# Fitting a nanobody to a nucleotidyltransferase domain

The surface this nanobody covers is a hydrophobic patch, assembled from strand, helix and loop residues and bordered by acidic side chains. It belongs to a polymerase beta nucleotidyltransferase domain-containing protein from Bacteroidota. The structures and outcomes that follow are predictions from a structural model, plausible but untested by experiment.

Target sequence: MKELRLDIKPRAHITRYVFGSAVYSDTPSDIDVAIIYDRQYVSVEDAIAYRRALVNEMRVLNSMMIDAILLSMEEEMEMAFLENAKYLAF

Starting nanobody: QVQLQESGGGLVQAGGSLRLSCAASGTSFSFNMMGWYRQAPGKEREFVATIVGRTNIFYADSVKGRFTISRDNAKNTVYLQMNSLKPEDTAVYYCAVRSNGGGTRIYWGQGTQVTVSS

Here is the predicted structure of the unmutated complex.
């Protein structure tokens, strides 16, 4: 698994995960990130801003393309995306 | 407003094949998740397959090796090629898509019936 460089810390009511080829390979061509937030505590606008900052920082620090998806906890429950994907929290 | 239209369902004998299509129409499409779910009578809706981001494809264990998901970005269409169909694959199949833009939401199709007879 590729080691990821990131200074932005986890935030209350927002969790983040890496998935896709970066979980299985030391040399992935891009990094796929899932960001899950609790709508009761974090507005959609704030969650979008968090994703933007995370993607910009990770892209610069790792010199790689970052594909990030943003889901509320309710959306993840409905789609069961992470439940059916291999992922690592970071 | 996004509208999803599934097609390609029907009745098929066990061992047969079907190809489902789901065309998305409406305004402004940049989808980062497109997938298929199914619901058999008396059961909860279950995950079948999804394409996430640019290149990530996931399948439920029950369909791995038999089903293939793909998409045509020019047509905003996602496909499910179903081979080696079994009676237990009988269900209403729904497509779902989700954009990664501001004001994100999940859009669901109306479903298409797949019936596999032995």
């Amino acid at each position: 698994m590729k080691e990821l460089r990131l200074d932005i810390k986890p935030r209350a009511h927002i969790t983040r995960y890496v998935f896709g080829s970066a979980v299985y390979s030391d040399t992935p061509s891009d990094i796929d990130v899932a960001i899950i937030y609790d709508r009761q505590y974090v507005s959609v606008e704030d969650a979008i801003a968090y994703r933007r900052a995370l993607v910009n920082e990770m892209r610069v620090l790792n010199s790689m393309m970052i594909d990030a998806i943003l889901l509320s906890m309710e959306e993840e429950m409905e789609m069961a995306f992470l439940e059916n994907a291999k992922y690592l929290a970071f | 407003q996004v509208q999803l239209q599934e097609s390609g369902g029907g009745l098929v004998q066990a061992g047969g094949s079907l190809r489902l299509s789901c065309a998305a129409s409406g305004t402004s499409f940049s989808f980062n998740m497109m997938g298929w779910y199914r619901q058999a009578p008396g059961k909860e809706r279950e995950f079948v397959a999804t394409i996430v981001g640019r290149t990530n494809i996931f399948y439920a264990d029950s369909v791995k090796g038999r089903f293939t998901i793909s998409r045509d970005n020019a047509k905003n269409t996602v496909y499910l090629q179903m081979n080696s169909l079994k009676p237990e694959d009988t269900a209403v199949y729904y497509c779902a898509v989700r954009s990664n833009g501001g004001g994100t939401r999940i859009y669901w199709g109306q479903g298409t019936q797949v019936t596999v007879s032995s």

Residues are numbered sequentially along each chain, without an antibody numbering scheme, and every mutation is in the nanobody.

## CDR3 and the target's helices

What happens with serine in place of both Asn100, which grazes the target's Arg51, and Thr104, which brushes its Leu70 and Glu75? Predicted binding is unchanged, and the starting design remains the current lead. Ser104 forms a hydrogen bond to Glu75, with no evident benefit.

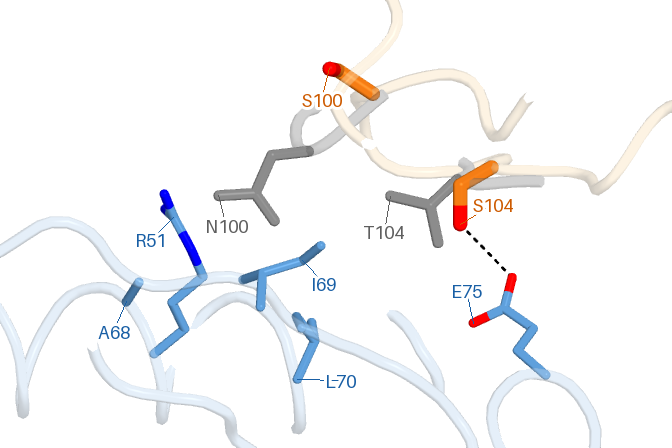
Serine in place of Asn100 and Thr104, with old side chains gray, new ones orange, and target residues, including Arg51, Leu70 and Glu75, blue. Throughout, dashed lines are the polar contacts of just the one model drawn; the text counts only contacts that most of the models share.

Ala96 only just reaches the target's Met79, so what does phenylalanine do in its place? The design ranks about the same and is set aside. The ring rests on Met79, but Met33, Arg98 and Ile106 each lose a contact, which may cancel any gain.

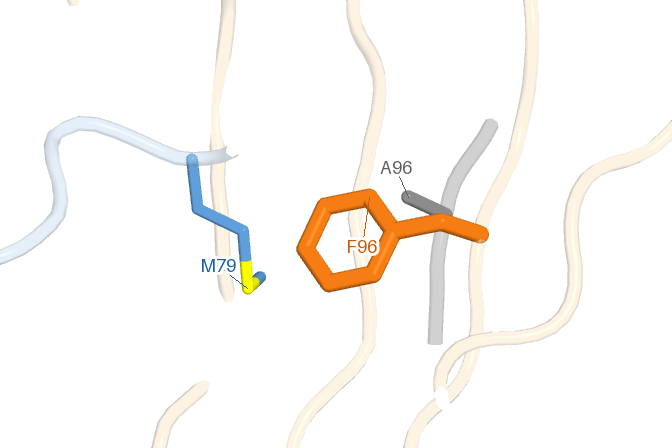
Phenylalanine in place of Ala96, beside the target's Met79.

Ile106 lies against the target's Glu75, Glu78 and Met79. What if valine takes its place, with isoleucine in place of Asn100 near the target's Arg51? Predicted affinity falls. The nanobody cannot be placed reliably, so contacts cannot tell us which mutation is responsible.

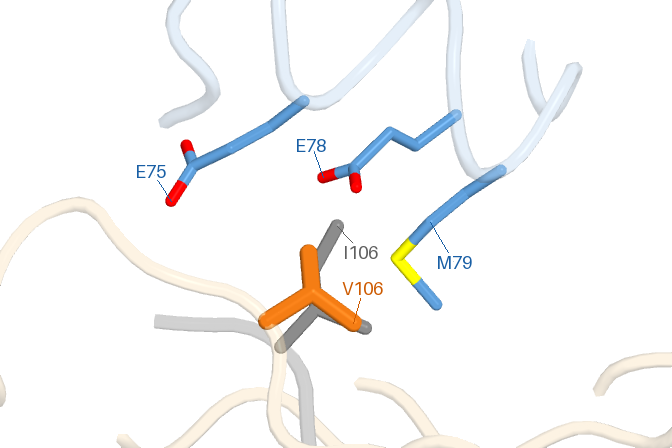
Valine in place of Ile106, by the target's Glu75, Glu78 and Met79.

## CDR2, CDR3 and the charged border

Asn56 touches the target's Phe19 and hydrogen-bonds to its Asp32. How does methionine fare there, together with serine in place of the lightly engaged Thr104? The pair is predicted to weaken binding, and the binding geometry is uncertain. Since Ser104 is tolerated in the first round, suspicion falls on the loss of the asparagine's polar amide.

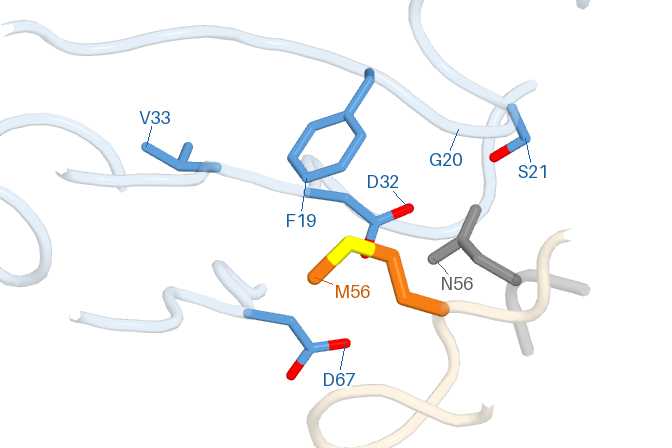
Methionine in place of Asn56, near the target's Phe19, Asp32 and Asp67.

What about arginine in place of Thr55, which has no lasting contact, and glutamate in place of Asn100, at the fringe of the target's Arg51? Predicted affinity rises, and this design becomes the current lead. Arg55 forms a salt bridge with the target's Asp30 and a hydrogen bond to its Ser29, while Glu100 pairs with Arg51. Complementary charge is the likely reason, though neither mutation can claim the credit alone.

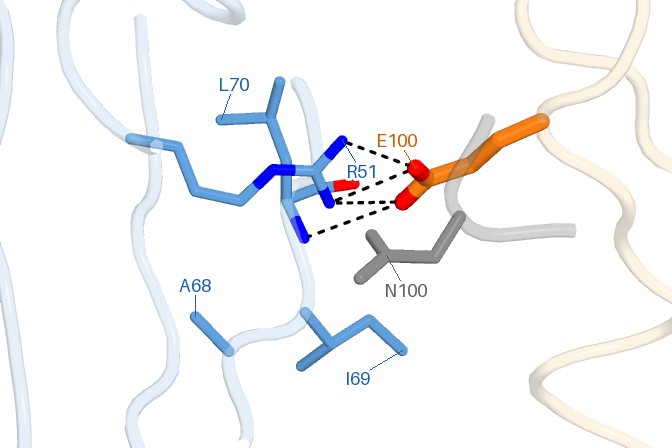
Glutamate in place of Asn100, near the target's Arg51 and Leu70.

Suppose serine stands in place of Glu100, the partner of the target's Arg51, and phenylalanine in place of Ile106, against its Glu75, Glu78 and Met79. What follows? Predicted binding is sharply reduced, and no dependable arrangement of the complex emerges. Removing the charge and enlarging residue 106 could both contribute.

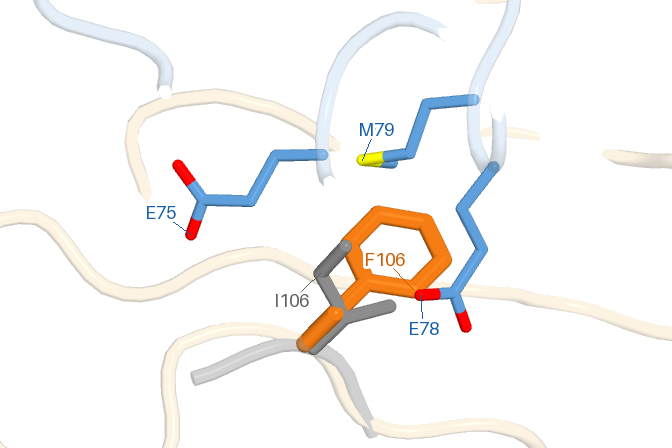
Phenylalanine in place of Ile106, laid onto the earlier design's pose beside the target's Glu75, Glu78 and Met79.

And tyrosine in place of Ile106 on its own, facing those same helix residues? It ranks lower. Tyr106 keeps touching the target's Glu75 and Met79 and hydrogen-bonds to its Glu78. Other contacts are reshuffled: some appear, but Met33, Val52 and Arg54 lose the target's Met79, Phe81 and Asp30, respectively. The larger ring may shift how the nanobody sits.

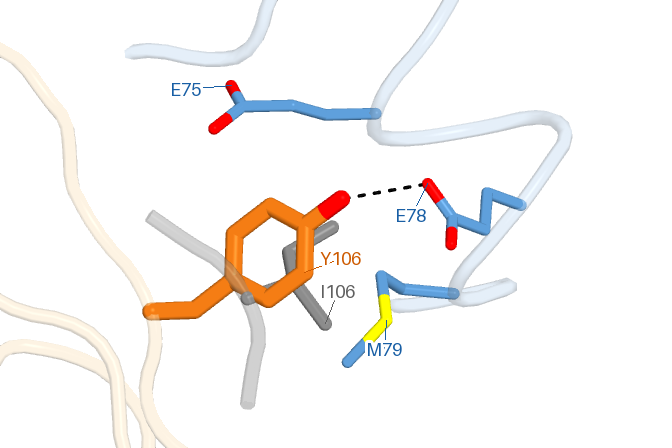
Tyrosine in place of Ile106, against the target's Glu75, Glu78 and Met79.

## The central strand and neighbouring loops

Gly53 makes no steady contact, whereas Arg98 forms a salt bridge with the target's Glu75, hydrogen-bonds to its Leu70 backbone and leans on its Leu71 and Met79. What comes of leucine in place of Gly53 and phenylalanine in place of Arg98? Together they are predicted to strengthen binding greatly, and both join the current lead.

Leu53 settles among the target's Phe19, Asp32, Asp67, Ala68 and Ile69, and Phe98 covers its Ile69, Leu71 and Glu75. The nanobody's Arg105 takes over the bonds to Leu70 and Glu75, while Thr104 loses a hydrogen bond to Glu75. The pair probably buries more hydrophobic surface while the old arginine's polar partners stay satisfied.

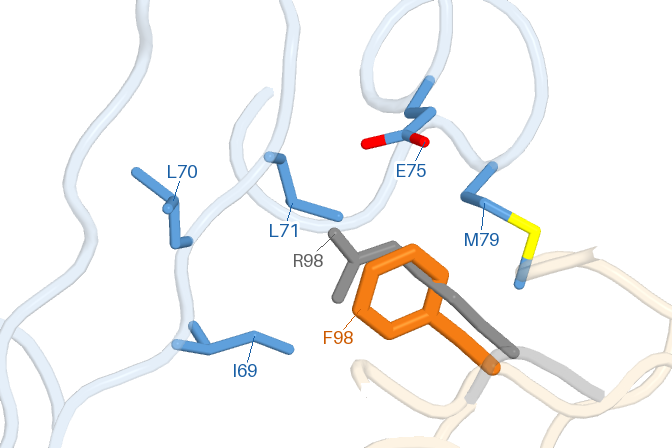
Phenylalanine in place of Arg98, by the target's Ile69, Leu71 and Glu75.

Arg55 pairs with the target's Asp30, and Phe58 nestles against its Phe19, Phe81 and Ala85. What do glycine in place of Arg55 and histidine in place of Phe58 do? Predicted affinity falls steeply. Without a trustworthy model of this complex, we can only suspect the missing charge, the more polar ring, or both.

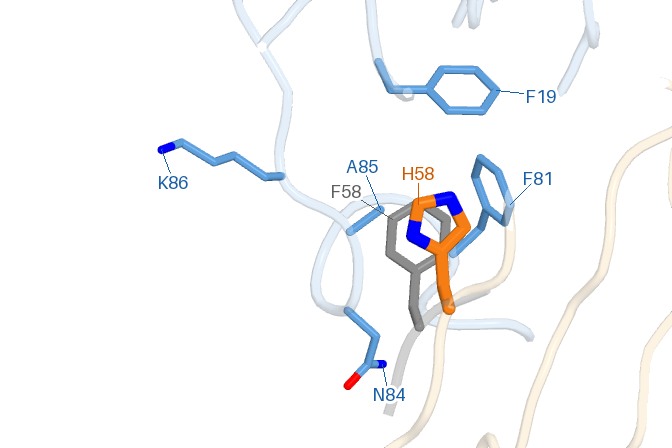
Histidine in place of Phe58, near the target's Phe19, Phe81 and Ala85.

Now take leucine in place of Asn56, which bonds to the target's Asp32, and tyrosine in place of Phe98, over its Ile69, Leu71 and Glu75. Where does this design rank? Lower than the current lead. Leu56 touches the target's Phe19 and Asp32 without the hydrogen bond, and Tyr98 trades Ile69 for a bond to the target's Leu70 backbone. Arg54 loses its salt bridges as Arg55 gains others. Covering a carboxylate with a nonpolar side chain may be part of the cost.

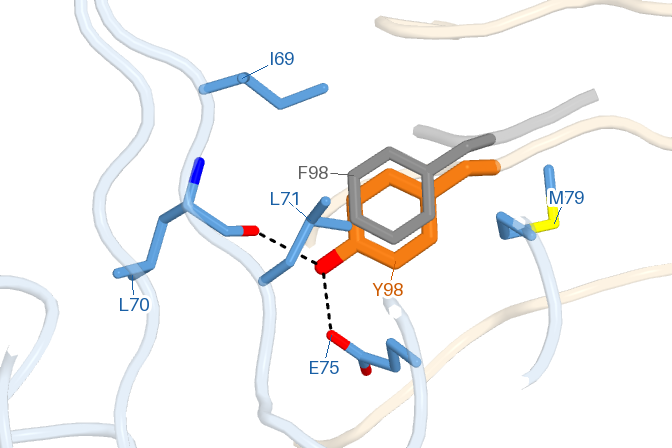
Tyrosine in place of Phe98, by the target's Ile69, Leu70, Leu71 and Glu75.

The nanobody's Asn32 touches the target's Ile69, and Arg54 bridges the target's Asp30 and Asp67. What of glutamine in place of Asn32 and lysine in place of Arg54? Predicted binding is unchanged, and neither is kept. Gln32 still meets Ile69, but Lys54 holds no steady contact, suggesting that these salt bridges add little net benefit.

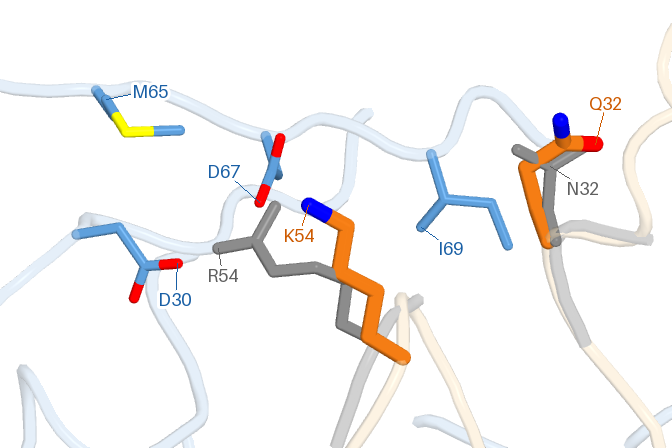
Lysine in place of Arg54 and glutamine in place of Asn32, near the target's Asp30, Asp67 and Ile69.

What does tyrosine do in place of Phe58, against the target's Phe19, Phe81 and Ala85? It is predicted to improve binding and enters the current lead. Tyr58 keeps those neighbours and also reaches the target's Asn84. The hydroxyl probably extends the fit toward this polar residue, although no hydrogen bond is seen.

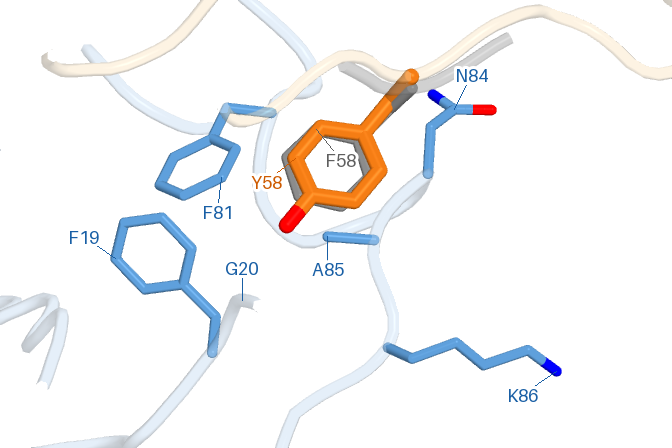
Tyrosine in place of Phe58, among the target's Phe19, Phe81, Asn84 and Ala85.

## Around and within the hydrophobic patch

Thr104 now has no stable partner on the target. What does serine in its place change? Predicted affinity holds level, and threonine stays. Ser104 finds no partner either.

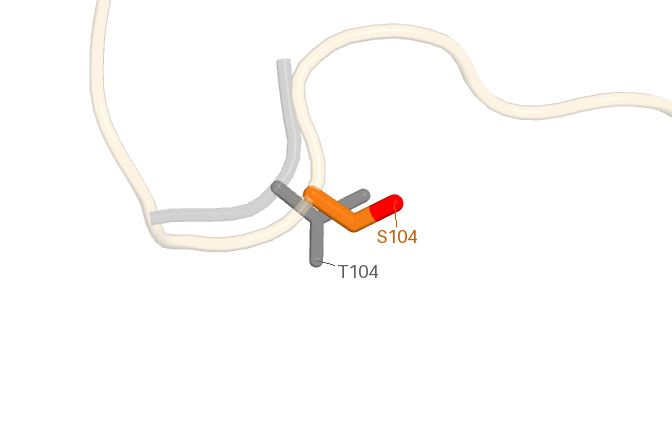
Serine in place of Thr104, with no target residue near enough to show.

How does the current lead respond to tyrosine in place of Ile106, still against the target's Glu75, Glu78 and Met79? The mutation is predicted to impair binding severely. Tyr106 retains those neighbours and Glu100 reaches the target's Ile69, but Met33, Val52 and Tyr58 part from the target's Leu71, Ile69 and Phe81, respectively. Again, bulk here seems to disturb packing elsewhere.

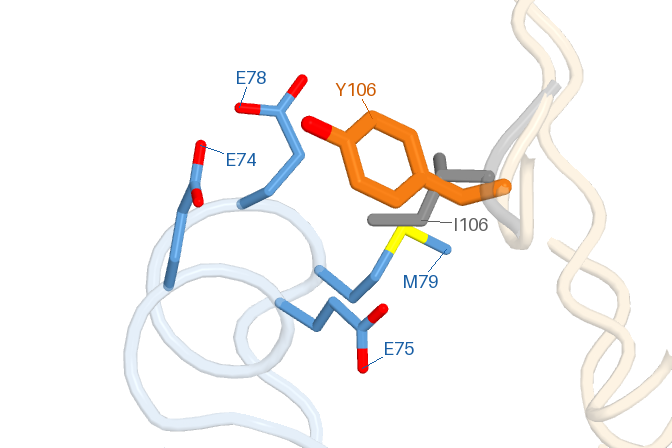
Tyrosine in place of Ile106, beside the target's Glu74, Glu75, Glu78 and Met79.

Met33 sits among the target's Ile69, Leu71, Met79 and Phe81, and its neighbour Asn32 also touches Ile69. What happens with proline in place of Asn32 and valine in place of Met33? The design ranks far lower. Pro32 keeps Ile69, but Val33 reaches only Met79, and Val52, Leu53 and Tyr58 each shed a contact. Valine may be too short, though this round cannot exclude an effect of proline.

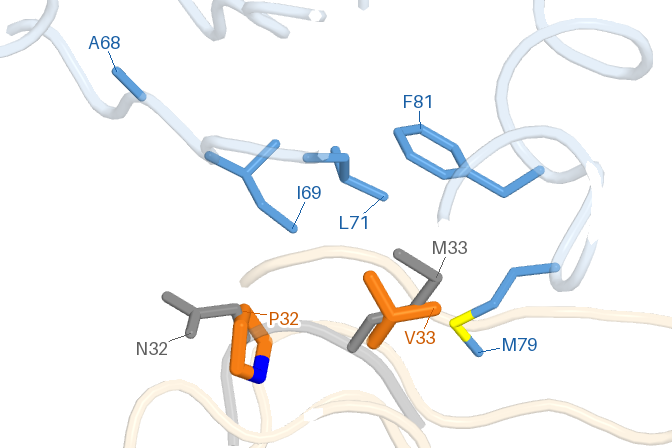
Valine in place of Met33 and proline in place of Asn32, by the target's Ile69, Leu71, Met79 and Phe81.

What about asparagine in place of Gly103, which has no persistent contact? Predicted binding is unchanged, so glycine remains. Asn103 likewise stays clear of the target.

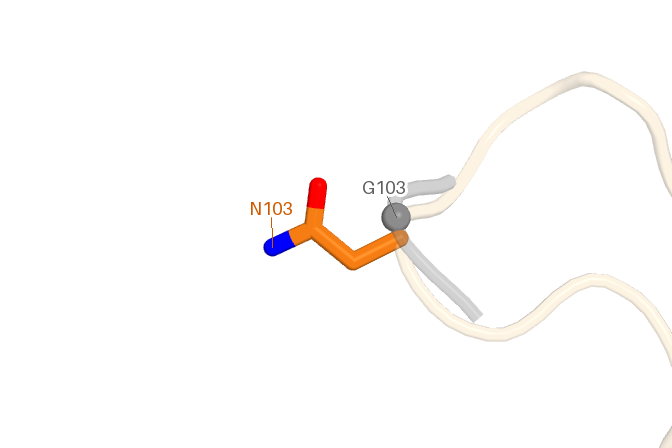
Asparagine in place of Gly103, with no target residue close enough to draw.

Consider lysine in place of Arg54, paired with the target's Asp30 and Asp67, and phenylalanine in place of Tyr58, against its Phe19, Phe81, Asn84 and Ala85. What is the result? Predicted binding is reduced. Lys54 merely brushes Asp67, and Phe58 loses Asn84. The earlier rounds at these positions make the missing hydroxyl the likelier cause.

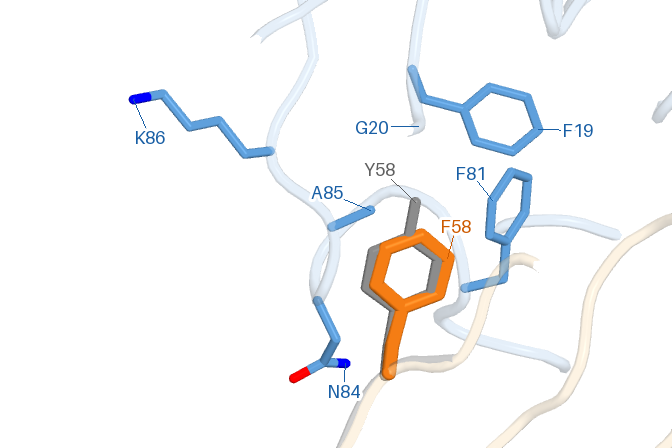
Phenylalanine in place of Tyr58, near the target's Phe19, Phe81, Asn84 and Ala85.

Neither Ser99 nor Thr104 steadily engages the target. What follows from arginine in place of the first and serine in place of the second? The design ranks about the same and is not kept. Neither newcomer finds a partner, and Met33 slips off the target's Leu71 at no apparent cost.

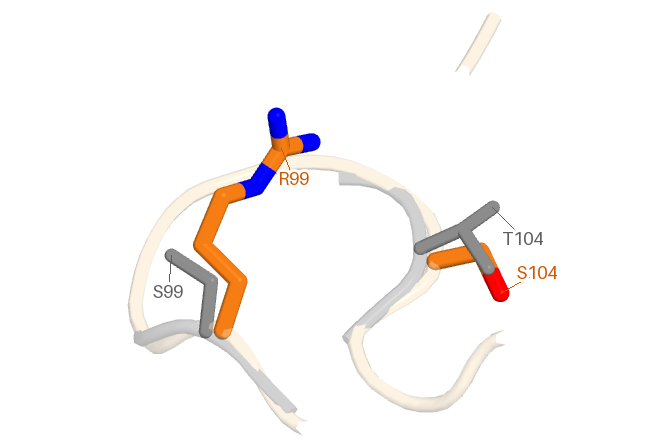
Arginine in place of Ser99 and serine in place of Thr104, with no target residue near enough to show.

What does valine alone do in place of Met33, amid the target's Ile69, Leu71, Met79 and Phe81? Predicted affinity falls sharply. Val33 retains only Met79, while Val52 loses Ile69 and Tyr58 loses Phe81. A large loss therefore needs no proline, and methionine's long, flexible chain probably fills space that valine cannot.

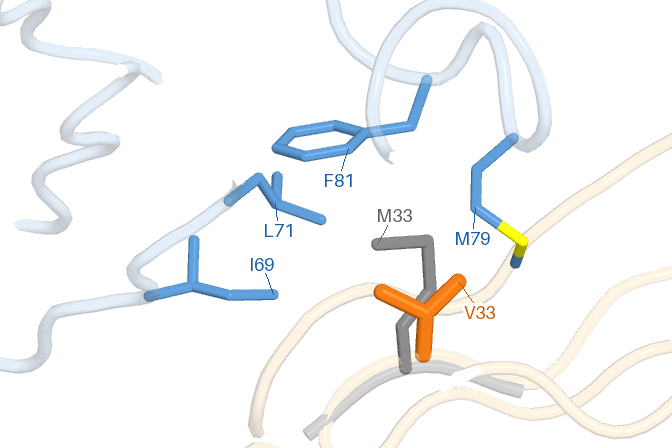
Valine in place of Met33, by the target's Ile69, Leu71, Met79 and Phe81.

## The whole interface

The best design overall carries Leu53, Arg55, Tyr58, Phe98 and Glu100. It ranks far higher than the starting nanobody, and its interface is modelled with confidence.

Final nanobody: QVQLQESGGGLVQAGGSLRLSCAASGTSFSFNMMGWYRQAPGKEREFVATIVLRRNIYYADSVKGRFTISRDNAKNTVYLQMNSLKPEDTAVYYCAVFSEGGGTRIYWGQGTQVTVSS

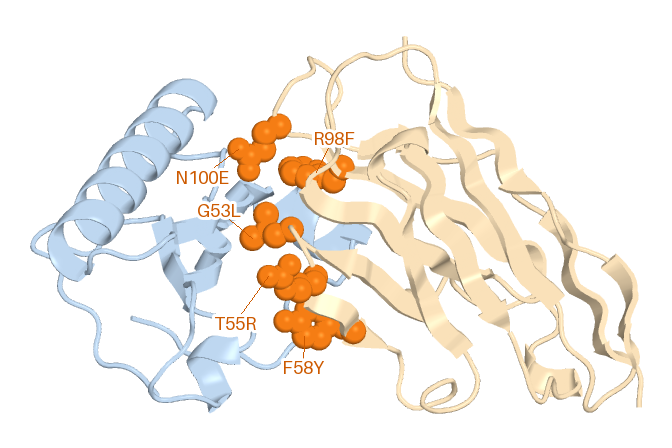
The final complex, with the target pale blue, the nanobody pale orange and the side chains that differ from the start as orange spheres.

So what does this target want from a binder? The predictions favor hydrophobic cover for its Phe19, Ile69, Leu71, Met79 and Phe81. The nanobody supplies that with a long Met33, Val52, the jointly introduced Leu53 and Phe98, and Tyr58, which outranks phenylalanine. Against the helix bearing the target's Glu75 and Glu78, they favor a medium-sized aliphatic residue, Ile106.

Around the border, they favor polar partners: Asn56 for the target's Asp32, Arg105 for its Glu75 and Glu100 for its Arg51. Glu100 shares its predicted gain with Arg55, whose salt bridge is absent from the final model, and the salt bridges of Arg54 appear dispensable.

The predictions argue most clearly against shortening residue 33 to valine or putting an aromatic ring at 106. From paired mutations only, they also discourage nonpolar residues at 56 and the combination of glycine at 55 with histidine at 58. The mutations tried at 99, 103 and 104 offer no predicted gain.